Lecture notes: redesigning an antibody Fv against a DUF1330 domain protein

The target is a DUF1330 domain-containing protein from Novosphingobium, and the sequence shown may be only one domain of it. The binder is an antibody Fv, made of a heavy chain (VH) and a light chain (VL). Every structure, contact and outcome below comes from a structure prediction model; nothing was measured in an assay.

Target sequence: MASYVLSMMNKHDLAKYGEYMAQGFVSLEGLPFEVVVGENLETLEGTAPGSSVVLMKFPDKDAAMKWYRSEAYQKAIPIRHQAAETIFAVHFTDDQ

Starting design: VH: EVQLVQSGRGLVRPGGSLRLSCAASGFTDLYSFDSWVRQGPGMGLEWVSTIFFNDLLTYYVDSVKGRFTISRDNSKDTLFLHMTSLRAEDTAVYYCAKVRLRHFIPSGIYSWGQGTLVTVSS VL: DIVMTQSPSTLSASVGDRVTITCRASQSIYNYLAWYQQKPGKAPKLLMYKASNLETGVPSRFSGSGSGTEFTLTISSLQTDDFATYYCQKHNGPPFTFGPGTKVEIK

Here is the predicted structure of the unmutated complex.
């Protein structure tokens, strides 16, 4: 069952975010995933607390958590916090 | 639109050295990978090397490891390939390339230089 | 390392024909396959990425499909501009290996 990691953030240091992306790339080497990125959000209802959204798709929960909890990705998280205000990061599965 | 302009052709003897350059102009993505891809006479395309921002991550095809070095001058958006211990099989047209990076994932080579012919011959 | 193969190596076709080119990876590369077109004496041009995403400015007669280890590029109605060599490439990380190419020639 496919697993998703959805995050929303406000970037305030694009150069530092590039460093996050470099470490993120290293953490994902050899892993299966897909990604969708939204930077030009159009609010349809309510209030969007962030301006950037990232949706990652993994084959299953074990793959998503192995990546998220890996030493390589855990090193990237402080860099992301320096580069962006992280509004949330959540995991969910496709409910069928 | 990004434009990639490469150095002219090179003729070198076996064992020699050569440095290729590729200057980018126009708008470029802050988060792209840069690559070198080569094509021998009558041959297909071969990925040679890739560099991610500020040379923190560099990758090479096995046949060139220890002989070729990829680098960038980020202030001039210029890519380099320093080649040493050149052999006849390194004879090829060398293309510089910009790779689109969508968050964590490269998404193909969206811009290519015009190519630089490198001939390794005695 | 992942080996990329293509079939056929050469294909003869006429204007208006439906053309299909196959690319195979020795291990799963999920959907991370790009297609390029190259004409003699020119740099390659990106056609498709992520197996089925058409690059901006590429005609809609080009389409791609597949995942895992087997992928296809289809030209629904071949045009004179389409006589070229086509390469597939694993594009998600090193090695960024290319297939050996498929030459599409006029019949």
């Amino acid at each position: 069952m496919a697993s998703y990691v959805l995050s929303m953030m406000n970037k305030h240091d694009l150069a530092k975010y590039g460093e996050y992306m470099a470490q993120g790339f290293v953490s994902l080497e050899g892993l299966p995933f897909e990604v969708v990125v939204g930077e030009n959000l159009e609010t349809l209802e309510g209030t969007a607390p962030g301006s950037s959204v990232v949706l990652m798709k993994f084959p299953d929960k074990d793959a998503a958590m192995k990546w998220y909890r890996s030493e390589a990705y855990q090193k990237a998280i402080p860099i992301r916090h320096q580069a962006a205000e992280t509004i949330f990061a959540v995991h969910f599965t496709d409910d069928q | 639109e990004v434009q990639l302009v490469q150095s002219g052709r090179g003729l070198v003897r076996p064992g020699g050295s050569l440095r290729l350059s590729c200057a980018a102009s126009g708008f470029t993505d802050l988060y792209s990978f840069d690559s070198w891809v080569r094509q021998g006479p009558g041959m297909g395309l071969e990925w040679v090397s890739t560099i991610f921002f500020n040379d923190l991550l560099t990758y090479y095809v096995d046949s060139v490891k220890g002989r070729f070095t990829i680098s960038r001058d980020n202030s001039k958006d210029t890519l380099f390939l320093h080649m040493t211990s050149l052999r006849a099989e390194d004879t090829a047209v060398y293309y510089c390339a910009k790779v689109r990076l969508r968050h964590f994932i490269p998404s193909g080579i969206y811009s290519w230089g015009q190519g630089t012919l490198v001939t390794v011959s005695s | 390392d992942i080996v990329m193969t293509q079939s056929p190596s050469t294909l003869s076709a006429s204007v208006g024909d439906r053309v299909t080119i196959t690319c195979r990876a020795s291990q799963s590369i999920y959907n991370y396959l790009a297609w390029y077109q190259q004409k003699p004496g020119k740099a390659p041009k990106l056609l498709m990425y992520k197996a089925s995403n058409l690059e901006t400015g590429v005609p809609s007669r080009f389409s791609g499909s597949g995942s895992g280890t087997e992928f296809t590029l289809t030209i629904s109605s071949l045009q004179t501009d389409d006589f070229a060599t086509y390469y597939c490439q694993k594009h998600n990380g090193p090695p960024f290996t290319f297939g050996p190419g498929t030459k599409v020639e006029i019949k």

Residues are numbered sequentially along each chain as shown, not by an antibody scheme. Binder residues carry a VH or VL label; all others belong to the target.

In the starting model, the binder sat across a target helix, running roughly from Leu14 to Leu28, and the neighboring strand from Phe33 to Val37. VH did most of the work. VH Phe104, in CDR-H3, reached into a greasy cluster that included Tyr20, Met21, Leu28 and Met56. VH Tyr31 lay over Leu14, Tyr17, Gly18 and Met21, and its side chain hydrogen-bonded to the backbone of Leu14. VL covered the edge near Pro32 and Phe33. At each step, mutations were made in the best design so far, called the parent sequence.

1. Step 1 introduced VH Tyr31→Asp/Phe52→Trp/Tyr59→Met. The result scored below the parent sequence, which was kept. Asp31 lost the hydrogen bond to Leu14 and touched only Met21. Trp52 shifted from Met21 and Ala22 to Ala22 and Phe25, while Met59 made only slight contact with Phe25 and Glu29, where Tyr59 had rested firmly on Phe25. The lost contacts probably contributed, but the three mutations cannot be separated.

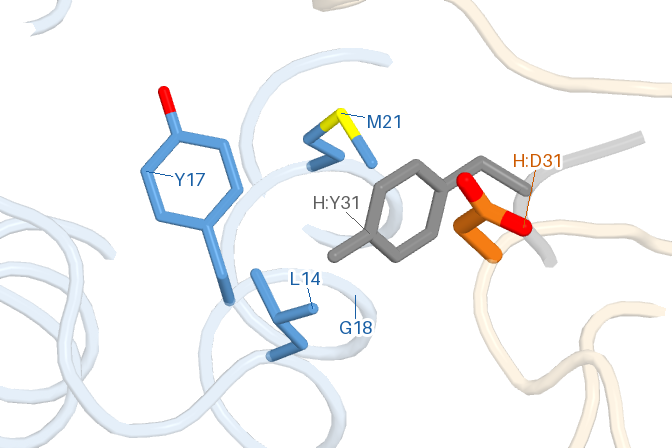
VH Tyr31→Asp with target residues Leu14, Tyr17, Gly18 and Met21; the old side chain is gray, the new one orange and the target blue. These views use one predicted model apiece and draw its polar contacts as dashes; only those that persist from model to model count as bonds in the text.

2. Step 2 combined VH Leu30→Pro/Phe52→Ser/His103→Gly/Pro106→Leu. Predicted affinity increased, and this design became the parent sequence. On paper, contacts were given up: Pro30 and Ser52 touched nothing steadily, and Gly103 only grazed the strand where His103 had met Val35, Val37 and Val54 and hydrogen-bonded to Tyr17. Leu106 kept the contact with Phe25. Nearby, VH Phe53 now met Gly18 and Ala22. The gain may reflect a better overall fit, but the contacts do not show which mutation brought it.

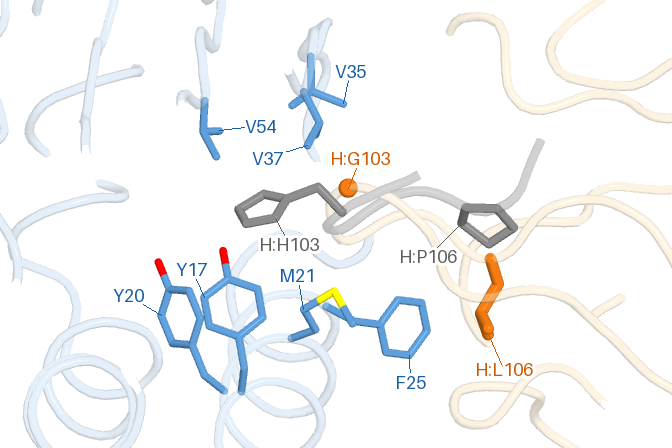
VH His103→Gly/Pro106→Leu with target residues Tyr17, Tyr20, Met21, Phe25, Val35, Val37 and Val54.

3. Step 3 turned to CDR-L1, with VL Tyr30→Asn/Tyr32→His. Again the design scored above its parent and replaced it. Asn30 still touched Pro32, gave up Leu31, and gained a side-chain hydrogen bond to the backbone of Phe33. His32 kept the hydrogen bond Tyr32 had made to that same backbone and also lay against the Phe33 side chain. VL Asn31 now met Glu34, and VL Lys50 hydrogen-bonded to the backbone of Val35. Small polar groups seem to suit this exposed backbone, though the two mutations were not tested apart.

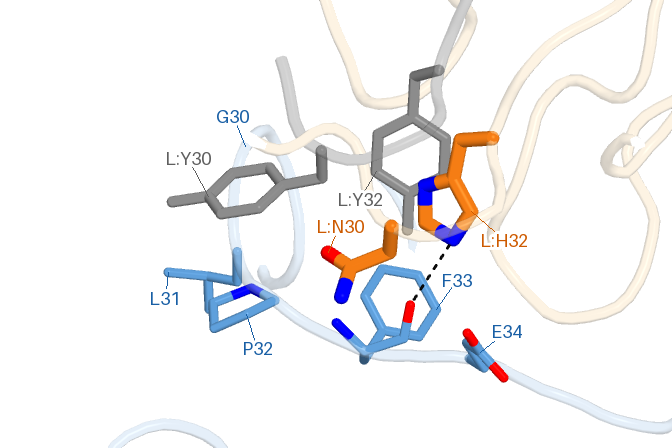
VL Tyr30→Asn/Tyr32→His with target residues Gly30, Leu31, Pro32, Phe33 and Glu34.

4. Step 4 tested VH Leu57→Val/Leu101→Ile together with VL His32→Asn/Glu55→Gln. Predicted affinity was essentially unchanged, so the parent sequence stayed. Val57 held on to Val26, and Ile101 kept Met21 but lost Ala22. Asn32 lost both of the contacts His32 had made with Phe33, and position 55 had no steady contact either way. The VH swaps exchanged one greasy side chain for another, which may be why they cost little.

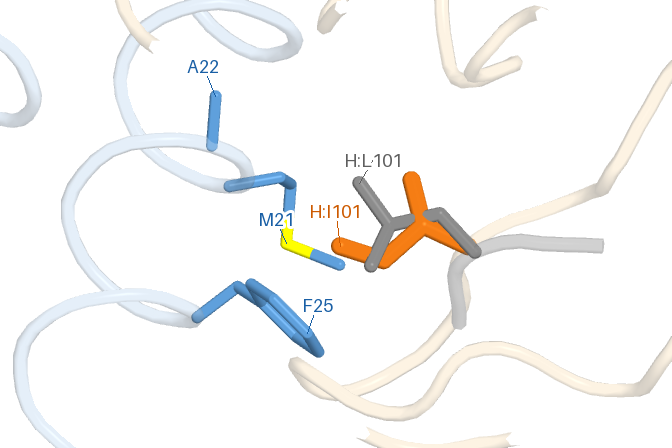
VH Leu101→Ile with target residues Met21, Ala22 and Phe25.

5. Step 5 brought together VH Tyr31→His/Leu101→Ile and VL Asn31→Gln. This version scored below the parent sequence, which was retained. His31 stayed near Gly18 and Met21 but lost Leu14 entirely, hydrogen bond included. Gln31 no longer met Glu34, and neighboring VL Asn30 let go of Pro32 and Phe33. Ile101 had been present in step 4 without a loss, so suspicion falls on the other two mutations, which this step does not separate.

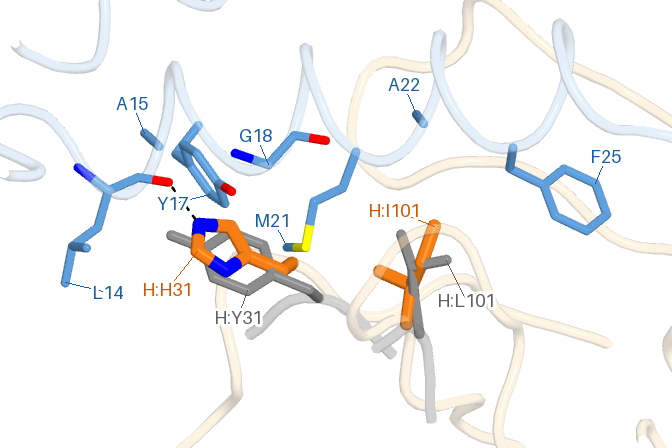
VH Tyr31→His/Leu101→Ile with target residues Leu14, Ala15, Tyr17, Gly18, Met21, Ala22 and Phe25.

6. Step 6 made VH Phe53→Tyr/Arg102→Thr. Predicted affinity decreased, and the parent sequence was kept. Phe53 had rested on Gly18 and Ala22; Tyr53 held neither. Thr102 still touched Val37, as Arg102 had. The hydroxyl that Tyr adds may sit poorly against this small, nonpolar stretch of helix, but a contribution from Thr102 cannot be excluded.

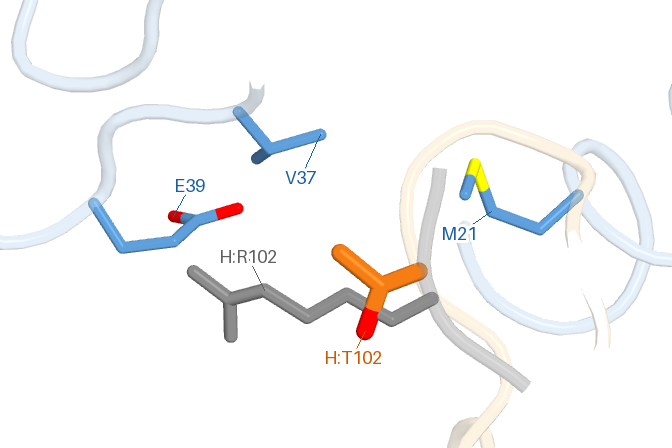
VH Arg102→Thr with target residues Met21, Val37 and Glu39.

7. Step 7 returned to position 31 with VH Tyr31→Asp/Leu101→Ile and VL His32→Tyr. The score was about level with the parent sequence, which remained in place. Asp31 only skimmed the helix, without the hydrogen bond to Leu14, and Tyr32 made only slight contact with Phe33. VH Phe53 also lost Gly18 and Ala22, whereas Ile101 touched both Met21 and Phe25. So many weakened contacts would suggest a loss, and the model's contacts do not explain why none appeared.

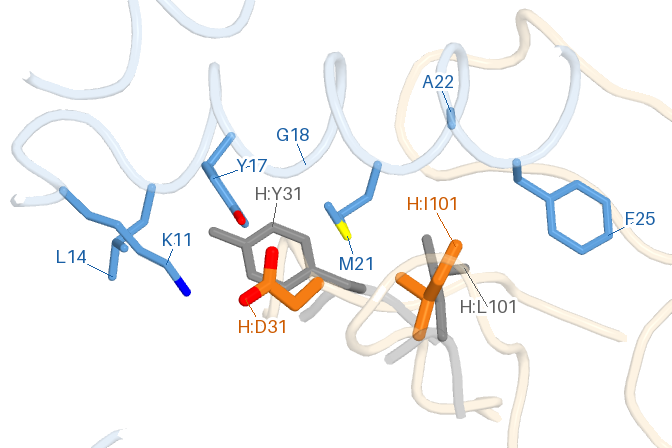
VH Tyr31→Asp/Leu101→Ile with target residues Lys11, Leu14, Tyr17, Gly18, Met21, Ala22 and Phe25.

8. Step 8 paired VH Tyr31→Ser with VL Pro94→Leu. There was no clear change in predicted affinity, and the parent sequence carried on. Ser31 kept only a faint touch on Gly18. Leu94 moved from Glu29 to Phe25, while VL Phe96 lost its own contact with Phe25. Greasy Leu94 against the aromatic Phe25 may have offset what was lost at position 31.

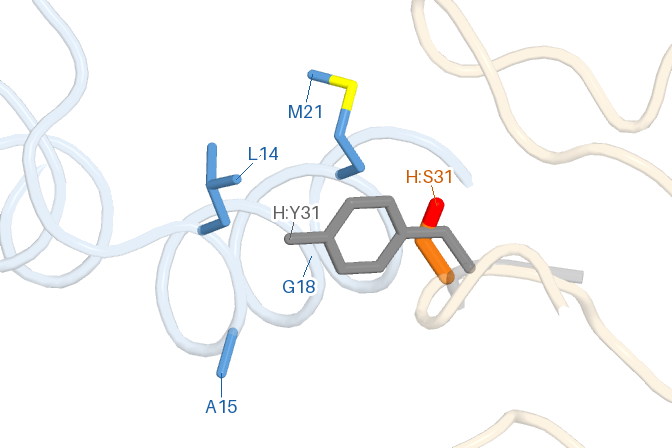
VH Tyr31→Ser with target residues Leu14, Ala15, Gly18 and Met21.

9. Step 9 changed VH Gly103→Ser and VL Asn31→Gly. Predicted affinity was lower than the parent's, so the parent sequence stood. Ser103 met Val35 and Val37 more firmly than Gly103 had, yet this brought no benefit. Gly31 lost Glu34, plausibly because glycine has no side chain to reach it. VL His32 also lost its hydrogen bond to Phe33.

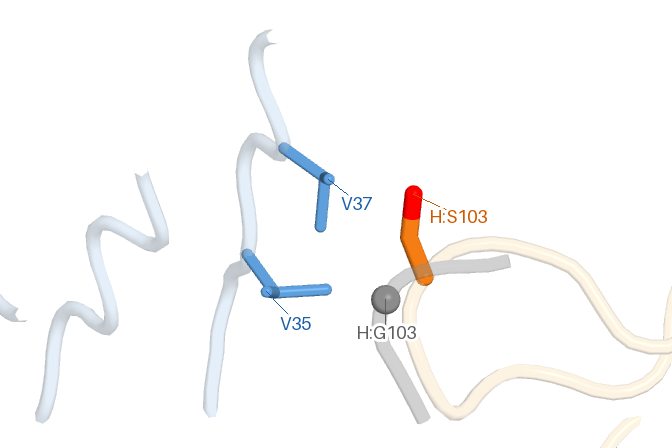
VH Gly103→Ser with target residues Val35 and Val37.

10. Step 10 added bulk, with VH Gly103→Pro/Phe104→Trp and VL Gly93→Asn. It scored below the parent sequence, which was not replaced. Contacts had actually multiplied: Pro103 reached Tyr17, Met21, Val37 and Val54, and Asn93 met Glu29 and hydrogen-bonded to the backbone of Gly30. Trp104 kept most of Phe104's surroundings but exchanged Met21 for Val54. Perhaps Trp is too large for a site that Phe fills well.

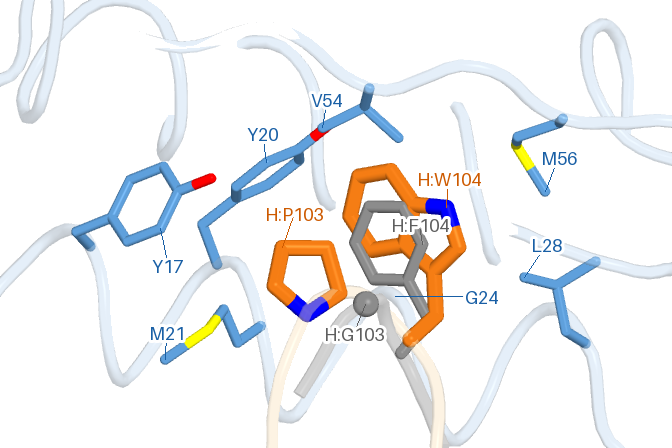
VH Phe104→Trp/Gly103→Pro with target residues Tyr17, Tyr20, Met21, Gly24, Leu28, Val54 and Met56.

11. Step 11 went the other way in size, with VH Arg102→Leu/Phe104→Leu and VL Asn92→Ala. Predicted affinity fell, and the parent sequence held. Leu104 kept Tyr20 and Leu28 and found Trp67, but lost Met21, Gly24 and Met56. Leu102 moved from Val37 to Val35 and Gly38, and Ala92 made only slight contact, as Asn92 had. A likely reason is that Leu, smaller and not aromatic, fills the cluster less completely than Phe.

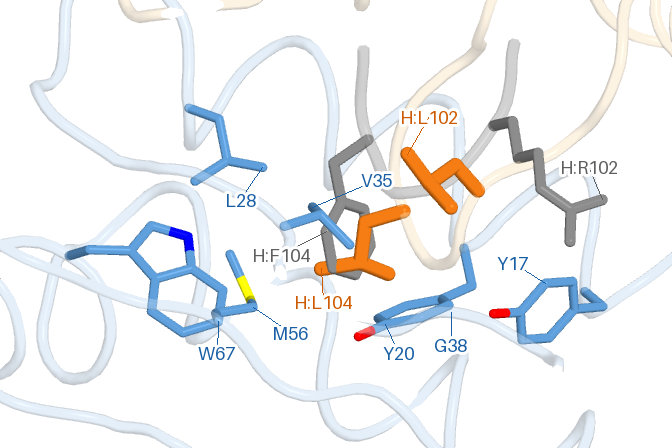
VH Phe104→Leu/Arg102→Leu with target residues Tyr17, Tyr20, Leu28, Val35, Gly38, Met56 and Trp67.

12. Step 12 trimmed and filled at once: VH Tyr59→Ala/Gly103→Ala. The design scored below the parent sequence, which stayed. Ala59 lost Phe25, presumably because its side chain is too small to reach. Ala103 gained firmer contact with Val35 and Val37, but as with Ser and Pro at this position, that did not accompany a better score.

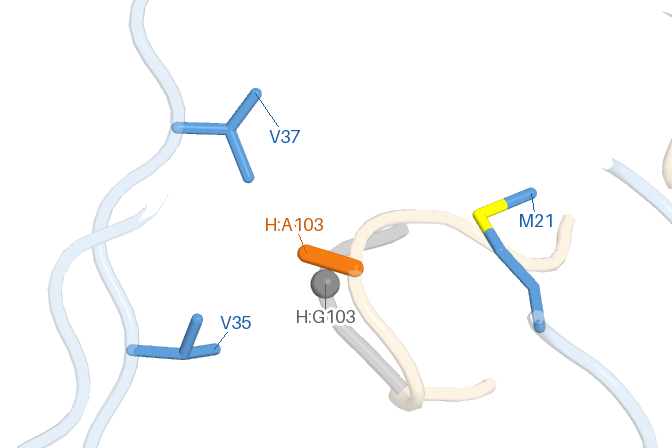
VH Gly103→Ala with target residues Met21, Val35 and Val37.

13. Step 13 made VH Tyr31→Pro/Tyr59→Asp/Phe104→Pro/Ile105→Lys. Predicted affinity dropped sharply, and the parent sequence was kept. The model could not place the mutated residues with confidence, so no new contacts can be read. In the parent, Ile105 had met Phe33 and Val35; putting a charged Lys among greasy neighbors is one plausible source of the damage, but four mutations came together.

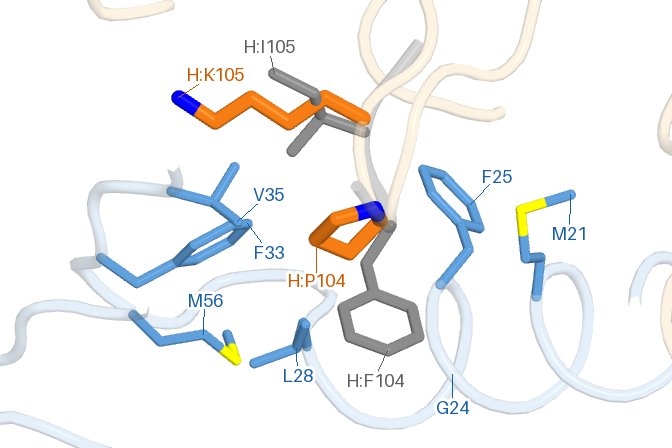
VH Phe104→Pro/Ile105→Lys with target residues Met21, Gly24, Phe25, Leu28, Phe33, Val35 and Met56.

14. Step 14 joined VH Ile105→Met/Leu106→Glu to VL Gly93→Arg/Pro94→Leu. The outcome was far below the parent sequence, which remained. Met105 kept Phe33 and Val35, Arg93 gained Glu29, and Leu94 met Phe25. Glu106, however, only brushed Phe25, where Leu106 had rested firmly. A negative charge facing an aromatic ring is the likeliest weak point, though it was not isolated.

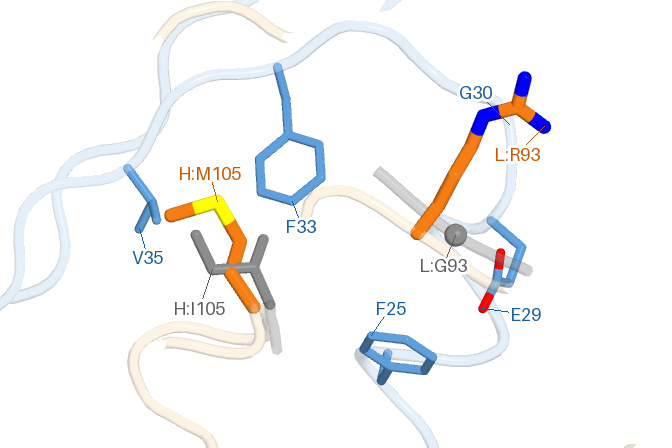
VH Ile105→Met and VL Gly93→Arg with target residues Phe25, Glu29, Gly30, Phe33 and Val35.

15. Step 15 combined VH Phe33→Trp/Ser52→Asp/Leu101→Met. It scored above its parent and became the new parent sequence. Trp33 kept Phe25 and added Ala22; Asp52 also touched Ala22, where Ser52 had reached nothing. Met101 held Met21 and exchanged Ala22 for Phe25. Tyr31 lost its hydrogen bond to Leu14, so that bond was not needed for the gain. The broader aromatic surface of Trp33 may have helped, but credit is shared among three mutations.

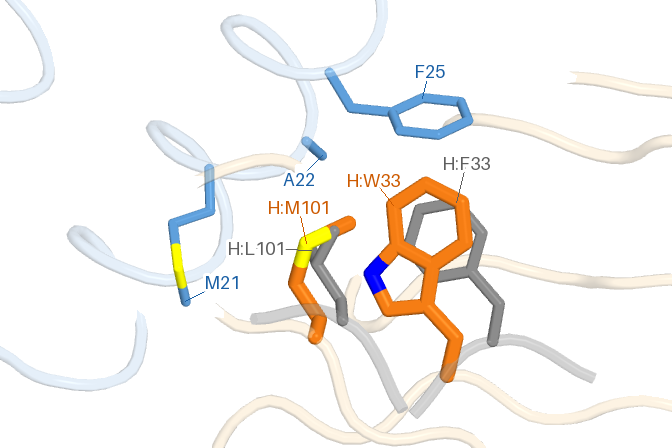
VH Leu101→Met/Phe33→Trp with target residues Met21, Ala22 and Phe25.

16. Step 16 altered both chains, with VH Phe104→Gly/Leu106→Ala and VL Asn30→Leu/Lys50→Asp. Predicted affinity was far lower, and the parent sequence was retained. Gly104 barely met the cluster, Ala106 lost Phe25, and Asp50 lost the hydrogen bond to Val35. Leu30 touched Pro32, Phe33 and Glu34 but gave up Asn30's hydrogen bond to the backbone of Leu31. Removing two large greasy side chains from CDR-H3 probably mattered, though not necessarily alone.

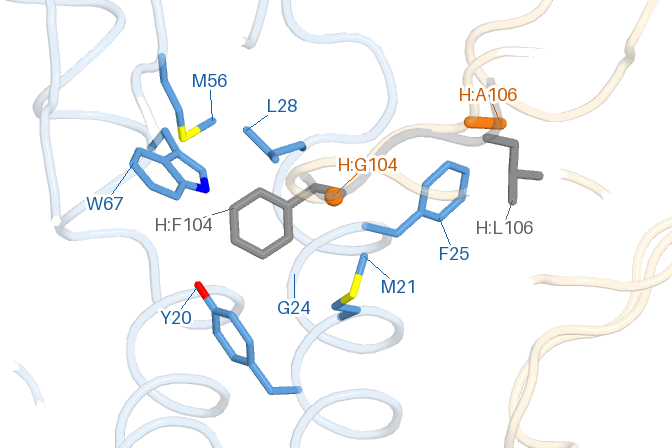
VH Phe104→Gly/Leu106→Ala with target residues Tyr20, Met21, Gly24, Phe25, Leu28, Met56 and Trp67.

The best design overall was the one from step 15, with a predicted affinity far higher than the starting design's.

Final design: VH: EVQLVQSGRGLVRPGGSLRLSCAASGFTDPYSWDSWVRQGPGMGLEWVSTIDFNDLLTYYVDSVKGRFTISRDNSKDTLFLHMTSLRAEDTAVYYCAKVRMRGFILSGIYSWGQGTLVTVSS VL: DIVMTQSPSTLSASVGDRVTITCRASQSINNHLAWYQQKPGKAPKLLMYKASNLETGVPSRFSGSGSGTEFTLTISSLQTDDFATYYCQKHNGPPFTFGPGTKVEIK

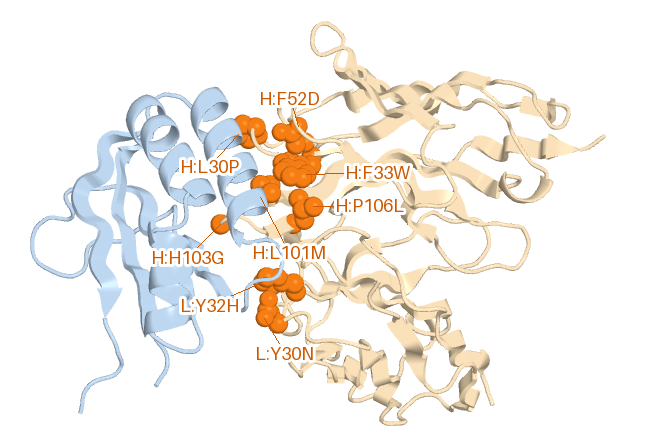
The whole final complex, with the target pale blue, the binder pale orange, and the side chains that differ from the start shown as orange spheres.

What does this target want from a binder? The predictions favor a greasy, largely aromatic VH surface laid over the helix, with small polar VL groups at the strand's edge. VH 104 carries the central contact and favors Phe: Trp, Leu, Pro and Gly all came with losses, though always alongside other mutations. VH 105 and 106 favor uncharged, greasy side chains facing Phe33, Val35 and Phe25; designs with Lys105 or Glu106 fared very badly. VH 59 favors Tyr against Phe25, and VH 33 appears to suit Trp. VH 103 favors Gly, since Ser, Pro and Ala each added contact in designs that scored lower. VH 101 tolerates Leu, Ile or Met.

VH 31 is less settled: Tyr makes the most contact, yet Asp and Ser each appeared in designs that held level. On VL, Asn30, Asn31 and Lys50 are worth keeping for their polar contacts along Leu31 to Val35, while position 32 accepted His, Asn or Tyr. The predictions advise against charge facing Phe25 or Phe33, against shrinking the side chain at VH 104, and against judging a mutation by how many contacts it adds.